We begin with a nanobody modelled against acetamidase, its CDR1 and CDR3 loops resting on a largely helical patch of the target.

The target sequence: MHPVGWTRYGGSTGAMPGYLGASNIGPQFRVCRIENNEIIWNNKLGFPVEPMLGVVGVAPSREARHNGWAGEWGGNFDIQEVTTGARISIPIHHEGALLHIGDMHARQGDGEICGGGGIETGGTATIKVELSETPTEMTWPRIENDQYIMTTACEKPAEDAFRIALSEMILWLEASYEMSRGEAYMFLSQCLEARVTQFVNPSYTYIAKVAKKYLI

The starting nanobody: EVQLVESGGGVVQPGGSLRLSCAASGFRIILYDLYWYRQAAGIERELIASILYTRKIDYVDSVKGRFTISRDNSENTMYLQMNSLRAEDTGLYYCAALGALSTRSPDEADYWGQGTLVTVSS

Backbone model:
């Protein structure tokens, strides 16, 4: 990982456009050193590095490019779980789609609230690419690691993104974990972990997670 | 109260165009499969276009290439763009919404509009 990172905001951007009264000032920048797996914030505070890729996706279909940076093809989802050890499954809707990765962050808070809002840095990502058949019930990208299965969605308002991600998880549990939809819904009411990962792009990203220890 | 309300119907000459809207209130369309039906006088209603919550689209052959269904989830509205209208397109056009996680058929949809009249006459 590059030993220098940076973050920024402008008064009219991010999750609180104009709310800080800074619409007339240009972007504010902060440069941080990254040492020993820590982002040096000031003389008293460092944040542990939690590296991620903000962009993982395939080229959108010609008909689907209207959504810009994020859609069923992935894109600029800004999900912290897109990191080492994760398997990212992206449904390919068109032949010849190309894989895109990028937007490395040394760390990002939920919501990515400043708009350029993680600690941006450079680095190297090593990925393994596999092709498989898309499950019939799957529409949005999935993430899986050793501890969790996860569904994703981008939509506006954020409540709709949550409902899409939740619906994707219900259908996954029905298809692969021997639950009816009603059973999955009640089960998820007890153990779902869900949050907004970015709240600053034209559509907002929700992630829905279920710990694998409950899926036996 | 839950409602679907169609608008945009009217009288048009053959070869003309109309754009229908179906506005939902009391629920969000995001997790609903949406349908356009039409009914001419004395005939059973006919499913003519569908747009699933996944945005997958299907049409009956008689309108394919002339009609375009779309949805705007943020505006909670579905549309039907009708081009190259013919006399046989005359009828009452109404929309329906079926919960996407439902196992029921489109004919058993949860919500129905009251319809908007389209008349194609010279």

Every structure here was predicted, and every outcome came from comparing computed scores, with nothing measured. Residues are numbered sequentially along each chain, not by an antibody scheme.

In CDR1, the binder's Arg28 formed a salt bridge with target Asp160. Nearby, Ile30 lay against target Glu155, Asp160 and Ile164, and Leu31 against target Arg163 and Ser167. From CDR3, Leu101 leaned on target Ile170 and Arg181, with a backbone hydrogen bond to the latter. Each variant was built on the running best, initially this design, and all mutations were in the binder.

The first variant, p.Leu34Met in CDR1, scored about level with the start. Neither leucine nor methionine kept any contact with the target, so this exchange of hydrophobic side chains probably had little to act on. It was not kept.

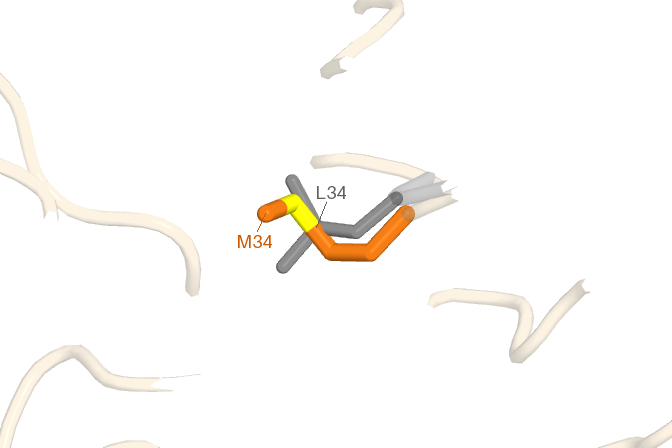
The p.Leu34Met site, with the old side chain gray and the new one orange; target residues, blue in close-ups, are too distant to appear. Here and below, any dashes link polar atoms that lie close in one sampled model; the text follows the consensus of the predictions, so the two can differ.

In CDR3, p.Ala100Val also left predicted binding essentially unchanged. Alanine had only brushed target Arg181, whereas valine made a backbone hydrogen bond to it. Binder Leu31, Tyr53 and Leu101 gained contacts too, yet these did not add up to an advantage, and alanine stayed.

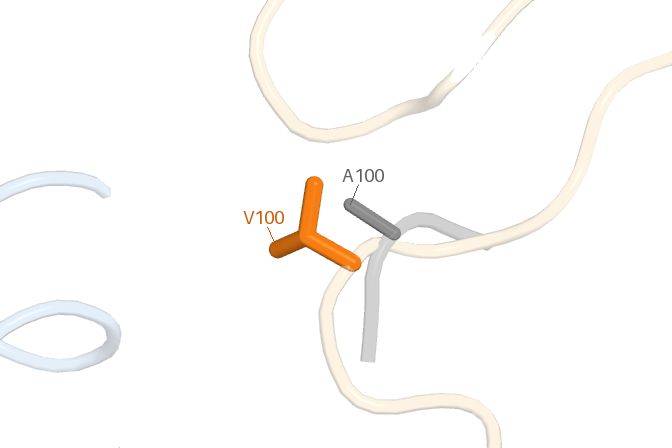
The p.Ala100Val site, with no target residue near enough to draw.

Next, p.Thr54Ser in CDR2 with p.Leu98Arg in CDR3 was predicted to stabilize the complex. Serine grazed target Glu72 and Thr139 just as threonine had, and position 98 had no lasting contact before or after. Elsewhere, though, binder Leu31 and Tyr53 both settled against target Ile164, and Tyr53 gained a hydrogen bond to target Glu168. The benefit may have been indirect, and neither mutation can take sole credit. Both entered the running best.

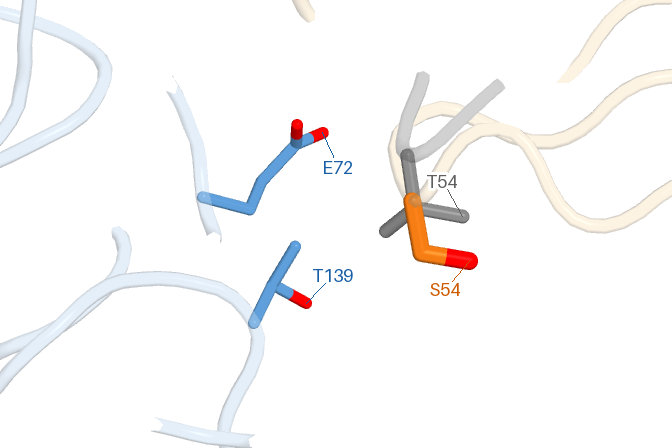
The p.Thr54Ser mutation beside target Glu72 and Thr139.

The predicted effect of p.Arg55Gly in CDR2 with p.Arg104Gly in CDR3 was neutral. Binder Arg55 gave up its packing and salt bridge with target Glu72, while position 104 had no regular partner to lose. Binder Ser102 picked up a backbone hydrogen bond to target Arg181. Perhaps the salt bridge was worth little, or its loss was offset. The pair was set aside.

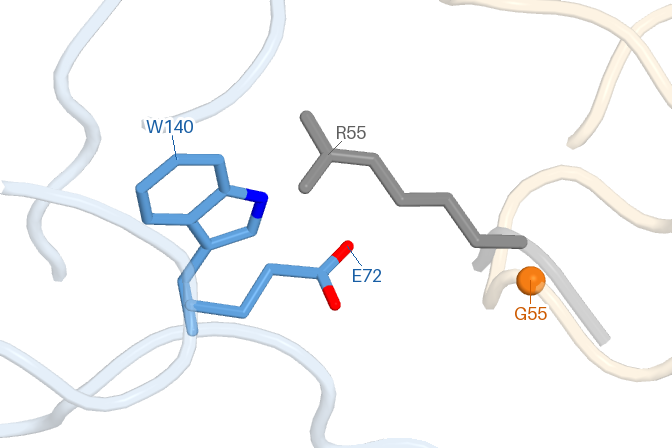
The p.Arg55Gly mutation with target Glu72 and Trp140.

Combining p.Tyr53Glu with p.Ala100Gly gave a variant that was far inferior by the score. Binder Tyr53 had lain against target Ile164 and hydrogen-bonded to Glu168, while Ala100 had only skimmed target Arg181. Now the nanobody could not be placed reliably. Putting a carboxylate near Glu168 plausibly caused repulsion, although glycine may also have loosened CDR3.

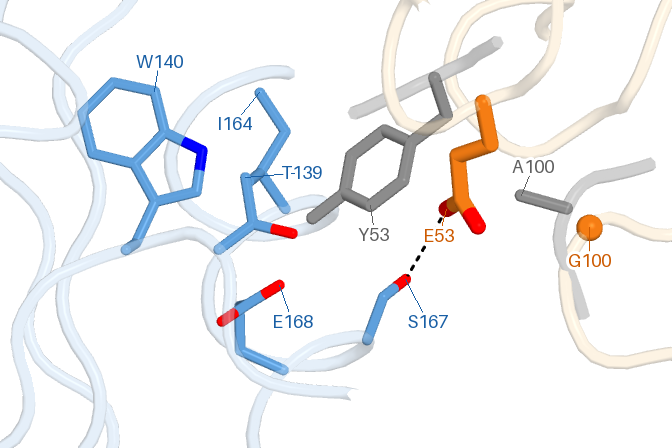
The p.Tyr53Glu and p.Ala100Gly mutations among target Thr139, Trp140, Ile164, Ser167 and Glu168.

Back in CDR1, p.Ile30Arg with p.Leu31Glu was predicted to destabilize the complex severely. Ile30 had covered target Glu155, Asp160 and Ile164, and Leu31 target Arg163 and Ile164. You might have expected the new charges to complement those neighbours, but no trustworthy binding mode emerged. Charged target residues also offer hydrocarbon surface, and with Ile164 between them, this patch seemed to prefer nonpolar partners.

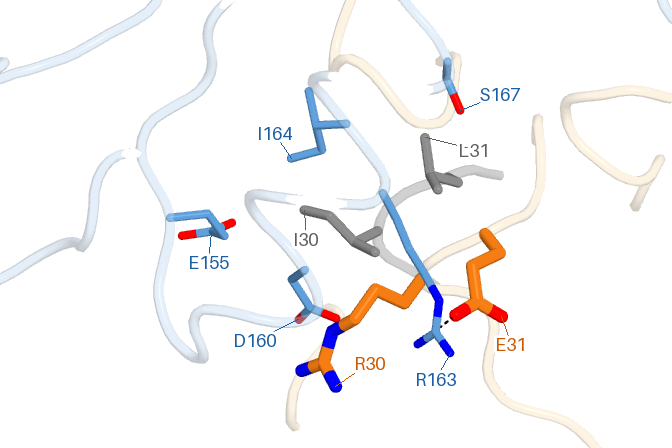
The p.Ile30Arg and p.Leu31Glu mutations with target Glu155, Asp160, Arg163, Ile164 and Ser167.

With p.Asp107Glu in CDR3, the score hardly moved. The side chain grew longer and kept its charge, and neither version engaged the target consistently. The running best stood.

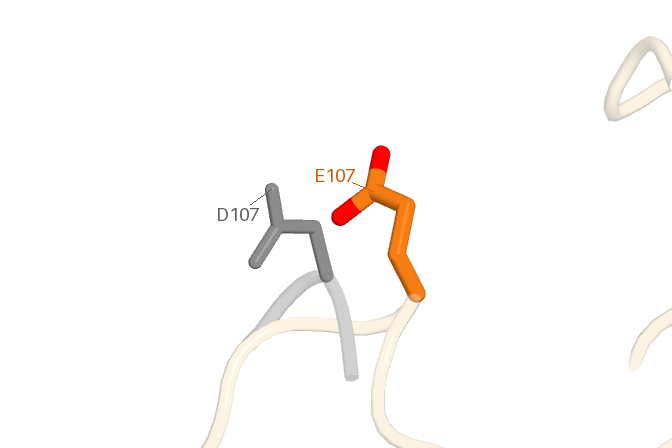
The p.Asp107Glu site, with no target residue within drawing range.

A variant carrying p.Arg28Leu and p.Arg55Lys was predicted to bind much worse. The two arginines had formed salt bridges with target Asp160 and Glu72, respectively, and without them the binder's position became uncertain. Lysine retains a positive charge, and Arg55 had already been removed in a neutral variant, so suspicion fell mainly on losing Arg28.

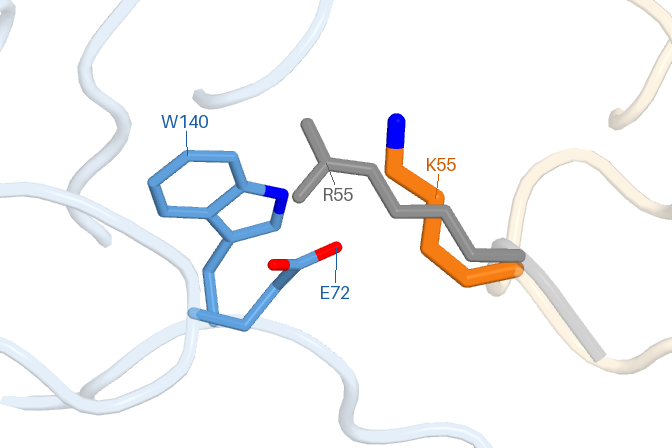
The p.Arg55Lys mutation near target Glu72 and Trp140, with the variant superimposed on the earlier design's pose.

On its own, p.Leu101Tyr had a strongly negative predicted effect. Leucine had fitted against target Ser167 and Ile170, with a backbone hydrogen bond to Arg181. Tyrosine yielded no dependable arrangement of the complex. Its long, rigid ring and polar hydroxyl may have been too much for that spot on the helix.

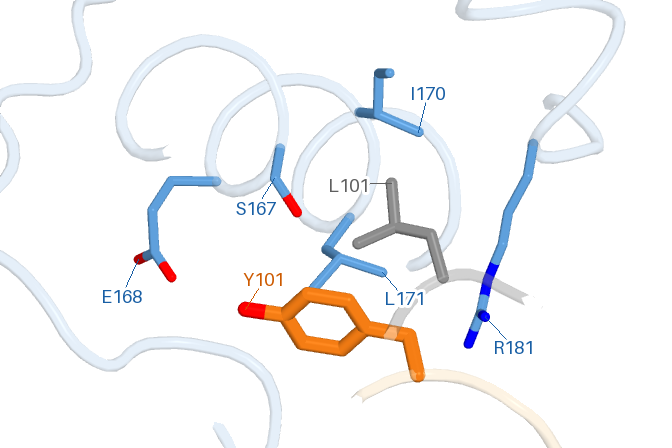
The p.Leu101Tyr mutation with target Ser167, Glu168, Ile170, Leu171 and Arg181.

Pairing p.Arg28Leu with p.Ser54Gln was predicted to destabilize the complex greatly. Binder Ser54 had made only glancing contact with target Glu72 and Thr139, whereas Arg28 had held the salt bridge to Asp160. Again the nanobody found no convincing placement. The shared leucine pointed to that charge pair as important, though it was never tested alone.

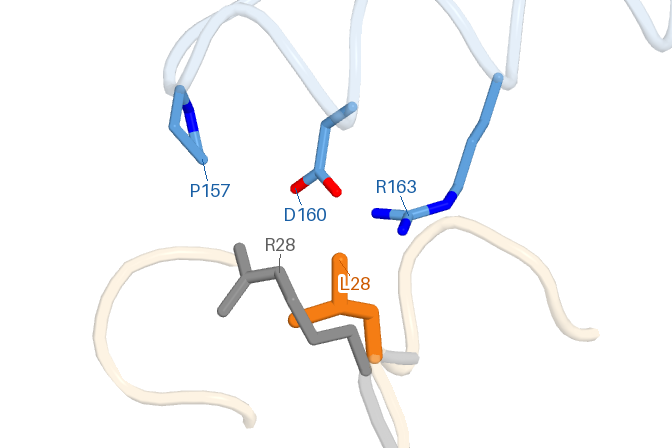
The p.Arg28Leu mutation near target Pro157, Asp160 and Arg163, with the variant overlaid on the earlier design's pose.

The single mutation p.Ile30His was inferior by the score. Histidine still met target Asp160 and Ile164 on the helix, but lost isoleucine's contact with Glu155 on a strand. A flat, polar ring probably filled this space less well than a branched aliphatic chain, and isoleucine was retained.

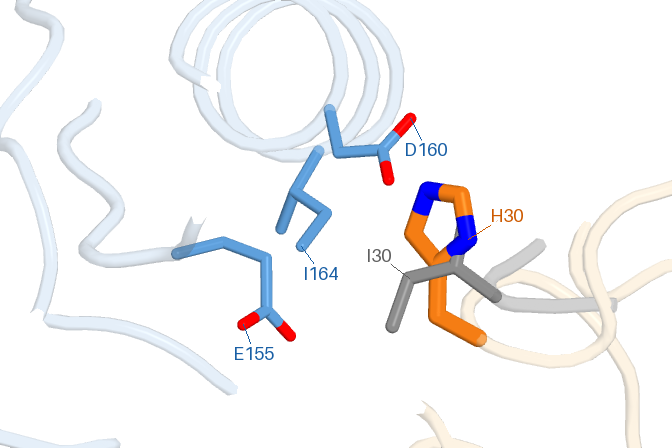
The p.Ile30His mutation beside target Glu155, Asp160 and Ile164.

Then p.Asp33His in CDR1 with p.Arg55Gly was predicted to bind better. Position 33 had no persistent target contact in either form. Glycine again surrendered the salt bridge to target Glu72, and binder Ser102 again gained a backbone hydrogen bond to target Arg181, while binder Tyr53 came away from Ile164. Since p.Arg55Gly had earlier been part of a neutral pair, it is tempting to credit histidine, but no variant isolated it and the contacts did not explain the gain. Both mutations were carried forward.

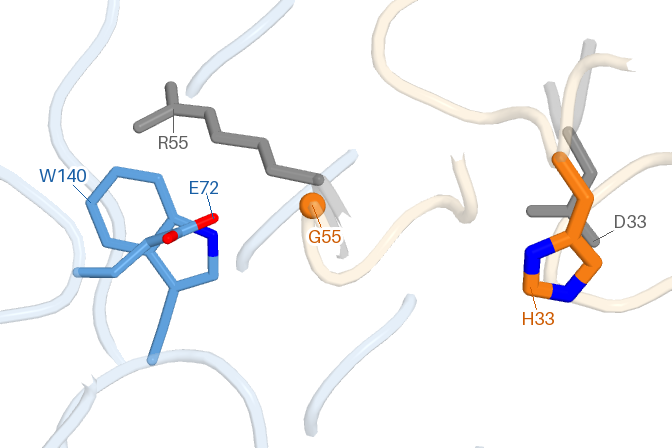
The p.Arg55Gly and p.Asp33His mutations, with target Glu72 and Trp140.

For p.Leu31Ile with p.Leu101Phe, the predicted effect was negative. Ile31 preserved the contacts with target Arg163 and Ile164. Phe101 kept target Ile170 and the backbone bond to Arg181, but traded packing against Ser167 and Leu171 for packing against Arg181. Binder Arg28 also pressed against target Arg163, bringing like charges together. Either that repulsion or a poorer aromatic fit could have contributed.

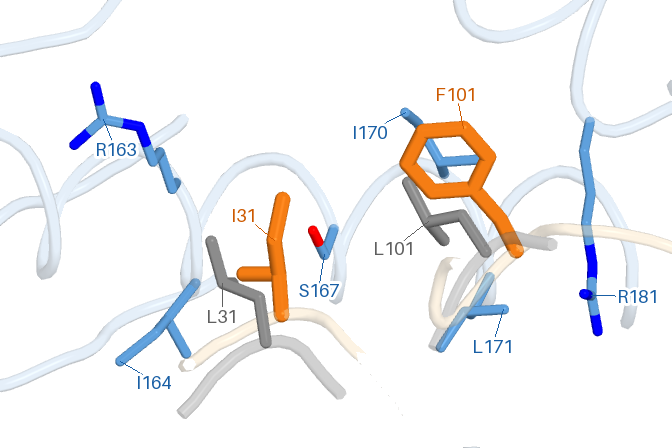
The p.Leu101Phe and p.Leu31Ile mutations with target Arg163, Ile164, Ser167, Ile170, Leu171 and Arg181.

Tried on this running best, p.Ala100Val was superior by the score. Where alanine had brushed only target Arg181, valine lightly touched Ser167 and Leu171 as well, and binder Tyr53 came to rest on target Thr139. The same mutation had been neutral earlier, so any benefit from the extra bulk apparently depended on the surrounding sequence. This time it was kept.

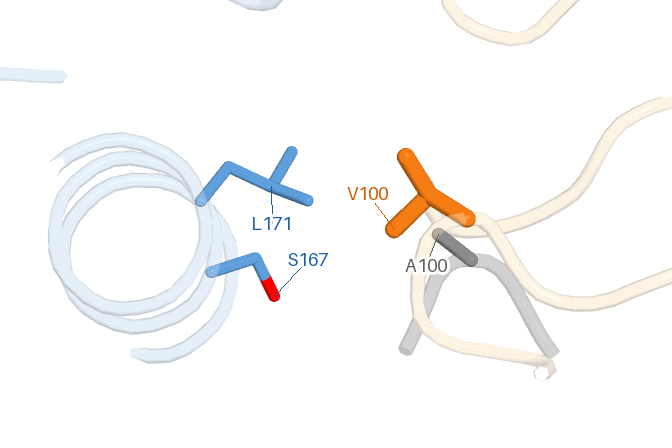
The p.Ala100Val mutation next to target Ser167 and Leu171.

In CDR2, p.Tyr53Gln with p.Ile57Ser was predicted to bind far worse. Tyrosine had spanned target Thr139, in a loop, and Glu168, on the helix; glutamine held on to neither. Position 57 had no stable contact either way, and a new contact between binder Leu31 and target Ser167 did not compensate. Hydrogen-bonding ability without the ring's shape and reach seemed insufficient.

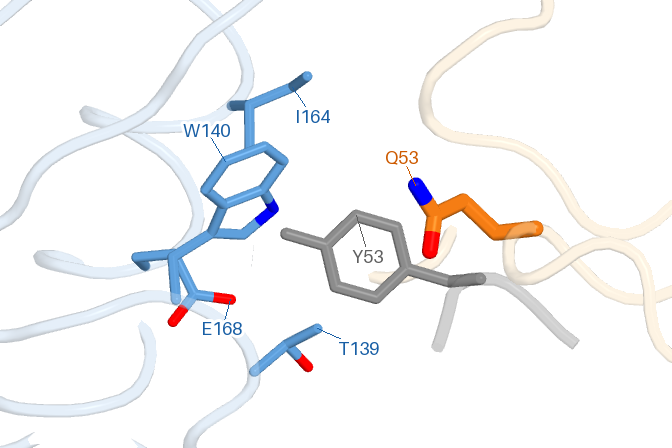
The p.Tyr53Gln mutation with target Thr139, Trp140, Ile164 and Glu168.

A large negative effect was predicted for p.Arg28Asn with p.Ile57His. Arginine's packing and salt bridge with target Asp160 gave way to a hydrogen bond from asparagine, and the nanobody shifted on the target. Position 57 remained unengaged. A short, neutral amide was probably a poor substitute for the long cation, although histidine may have acted indirectly.

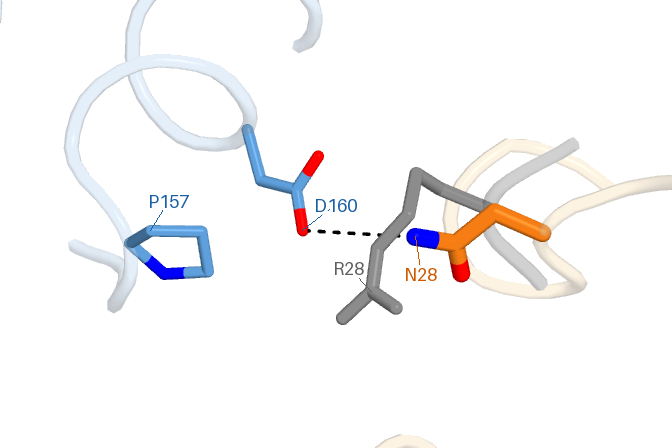
The p.Arg28Asn mutation beside target Pro157 and Asp160.

Together, p.Tyr53Met and p.Ser54Asn were predicted to destabilize the complex sharply. Binder Tyr53 had rested on target Thr139 and bonded to Glu168, with Ser54 just reaching Thr139. The new complex was too uncertain for its contacts to be read. Methionine lacks both the ring and the hydroxyl, a likely cause, but asparagine could not be cleared.

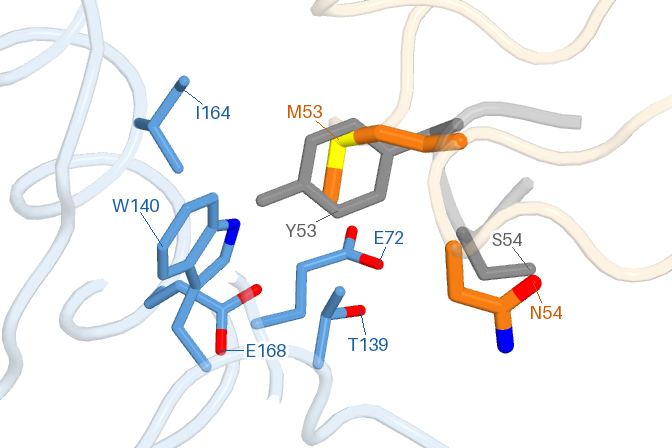
The p.Tyr53Met and p.Ser54Asn mutations among target Glu72, Thr139, Trp140, Ile164 and Glu168.

The variant with p.Tyr53Trp and p.Ser54Ile came out far inferior by the score. Tryptophan lay against target Thr139, Ile164 and Glu168, and isoleucine made firmer contact with Thr139 than serine had. Yet tyrosine's hydrogen bond to Glu168 was gone. Covering a carboxylate without giving it a partner can be costly, which may have outweighed the added packing.

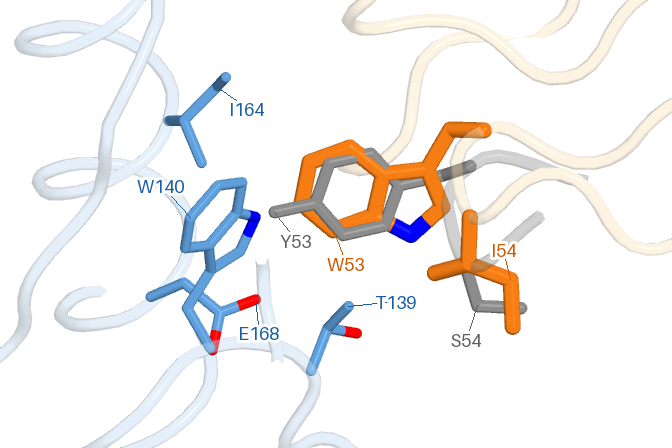
The p.Tyr53Trp and p.Ser54Ile mutations with target Thr139, Trp140, Ile164 and Glu168.

The best design overall therefore carried p.Asp33His, p.Thr54Ser, p.Arg55Gly, p.Leu98Arg and p.Ala100Val. It was predicted to bind far better than the start, with moderate confidence in the modelled interface.

Its sequence: EVQLVESGGGVVQPGGSLRLSCAASGFRIILYHLYWYRQAAGIERELIASILYSGKIDYVDSVKGRFTISRDNSENTMYLQMNSLRAEDTGLYYCAARGVLSTRSPDEADYWGQGTLVTVSS

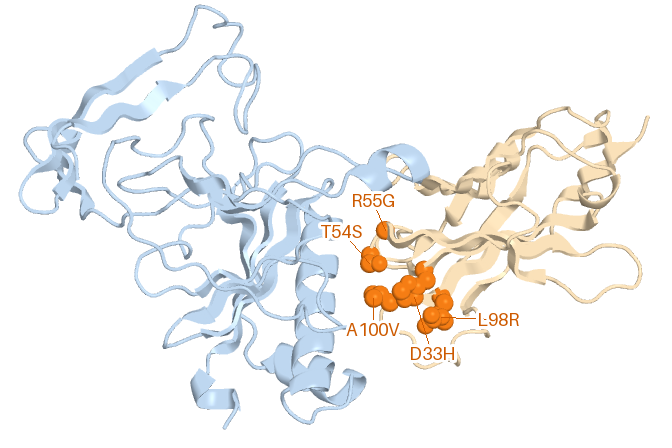
The whole final complex, with the target pale blue, the binder pale orange and the side chains that differ from the start as orange spheres.

So what did this target want from a binder? In CDR1, the predictions favored arginine at 28 opposite target Asp160, and aliphatic side chains, isoleucine at 30 and leucine at 31, around target Ile164. In CDR2, they favored tyrosine at 53, which could both rest on target Thr139 and hydrogen-bond to Glu168. In CDR3, they favored leucine at 101 against target Ser167, Ile170 and Leu171, with backbone hydrogen bonds from positions 101 and 102 to target Arg181. The evidence at 28, 31 and 53 came from paired mutations, so those preferences remain inferences.

The predicted gains arose around this core: valine at 100 helped in one background, and the salt bridge to target Glu72 was dispensable. Within the core, the predictions argued against removing the charge at 28, putting polar or charged residues at 30 and 31, replacing the tyrosine at 53 even with a larger ring, or placing an aromatic side chain at 101.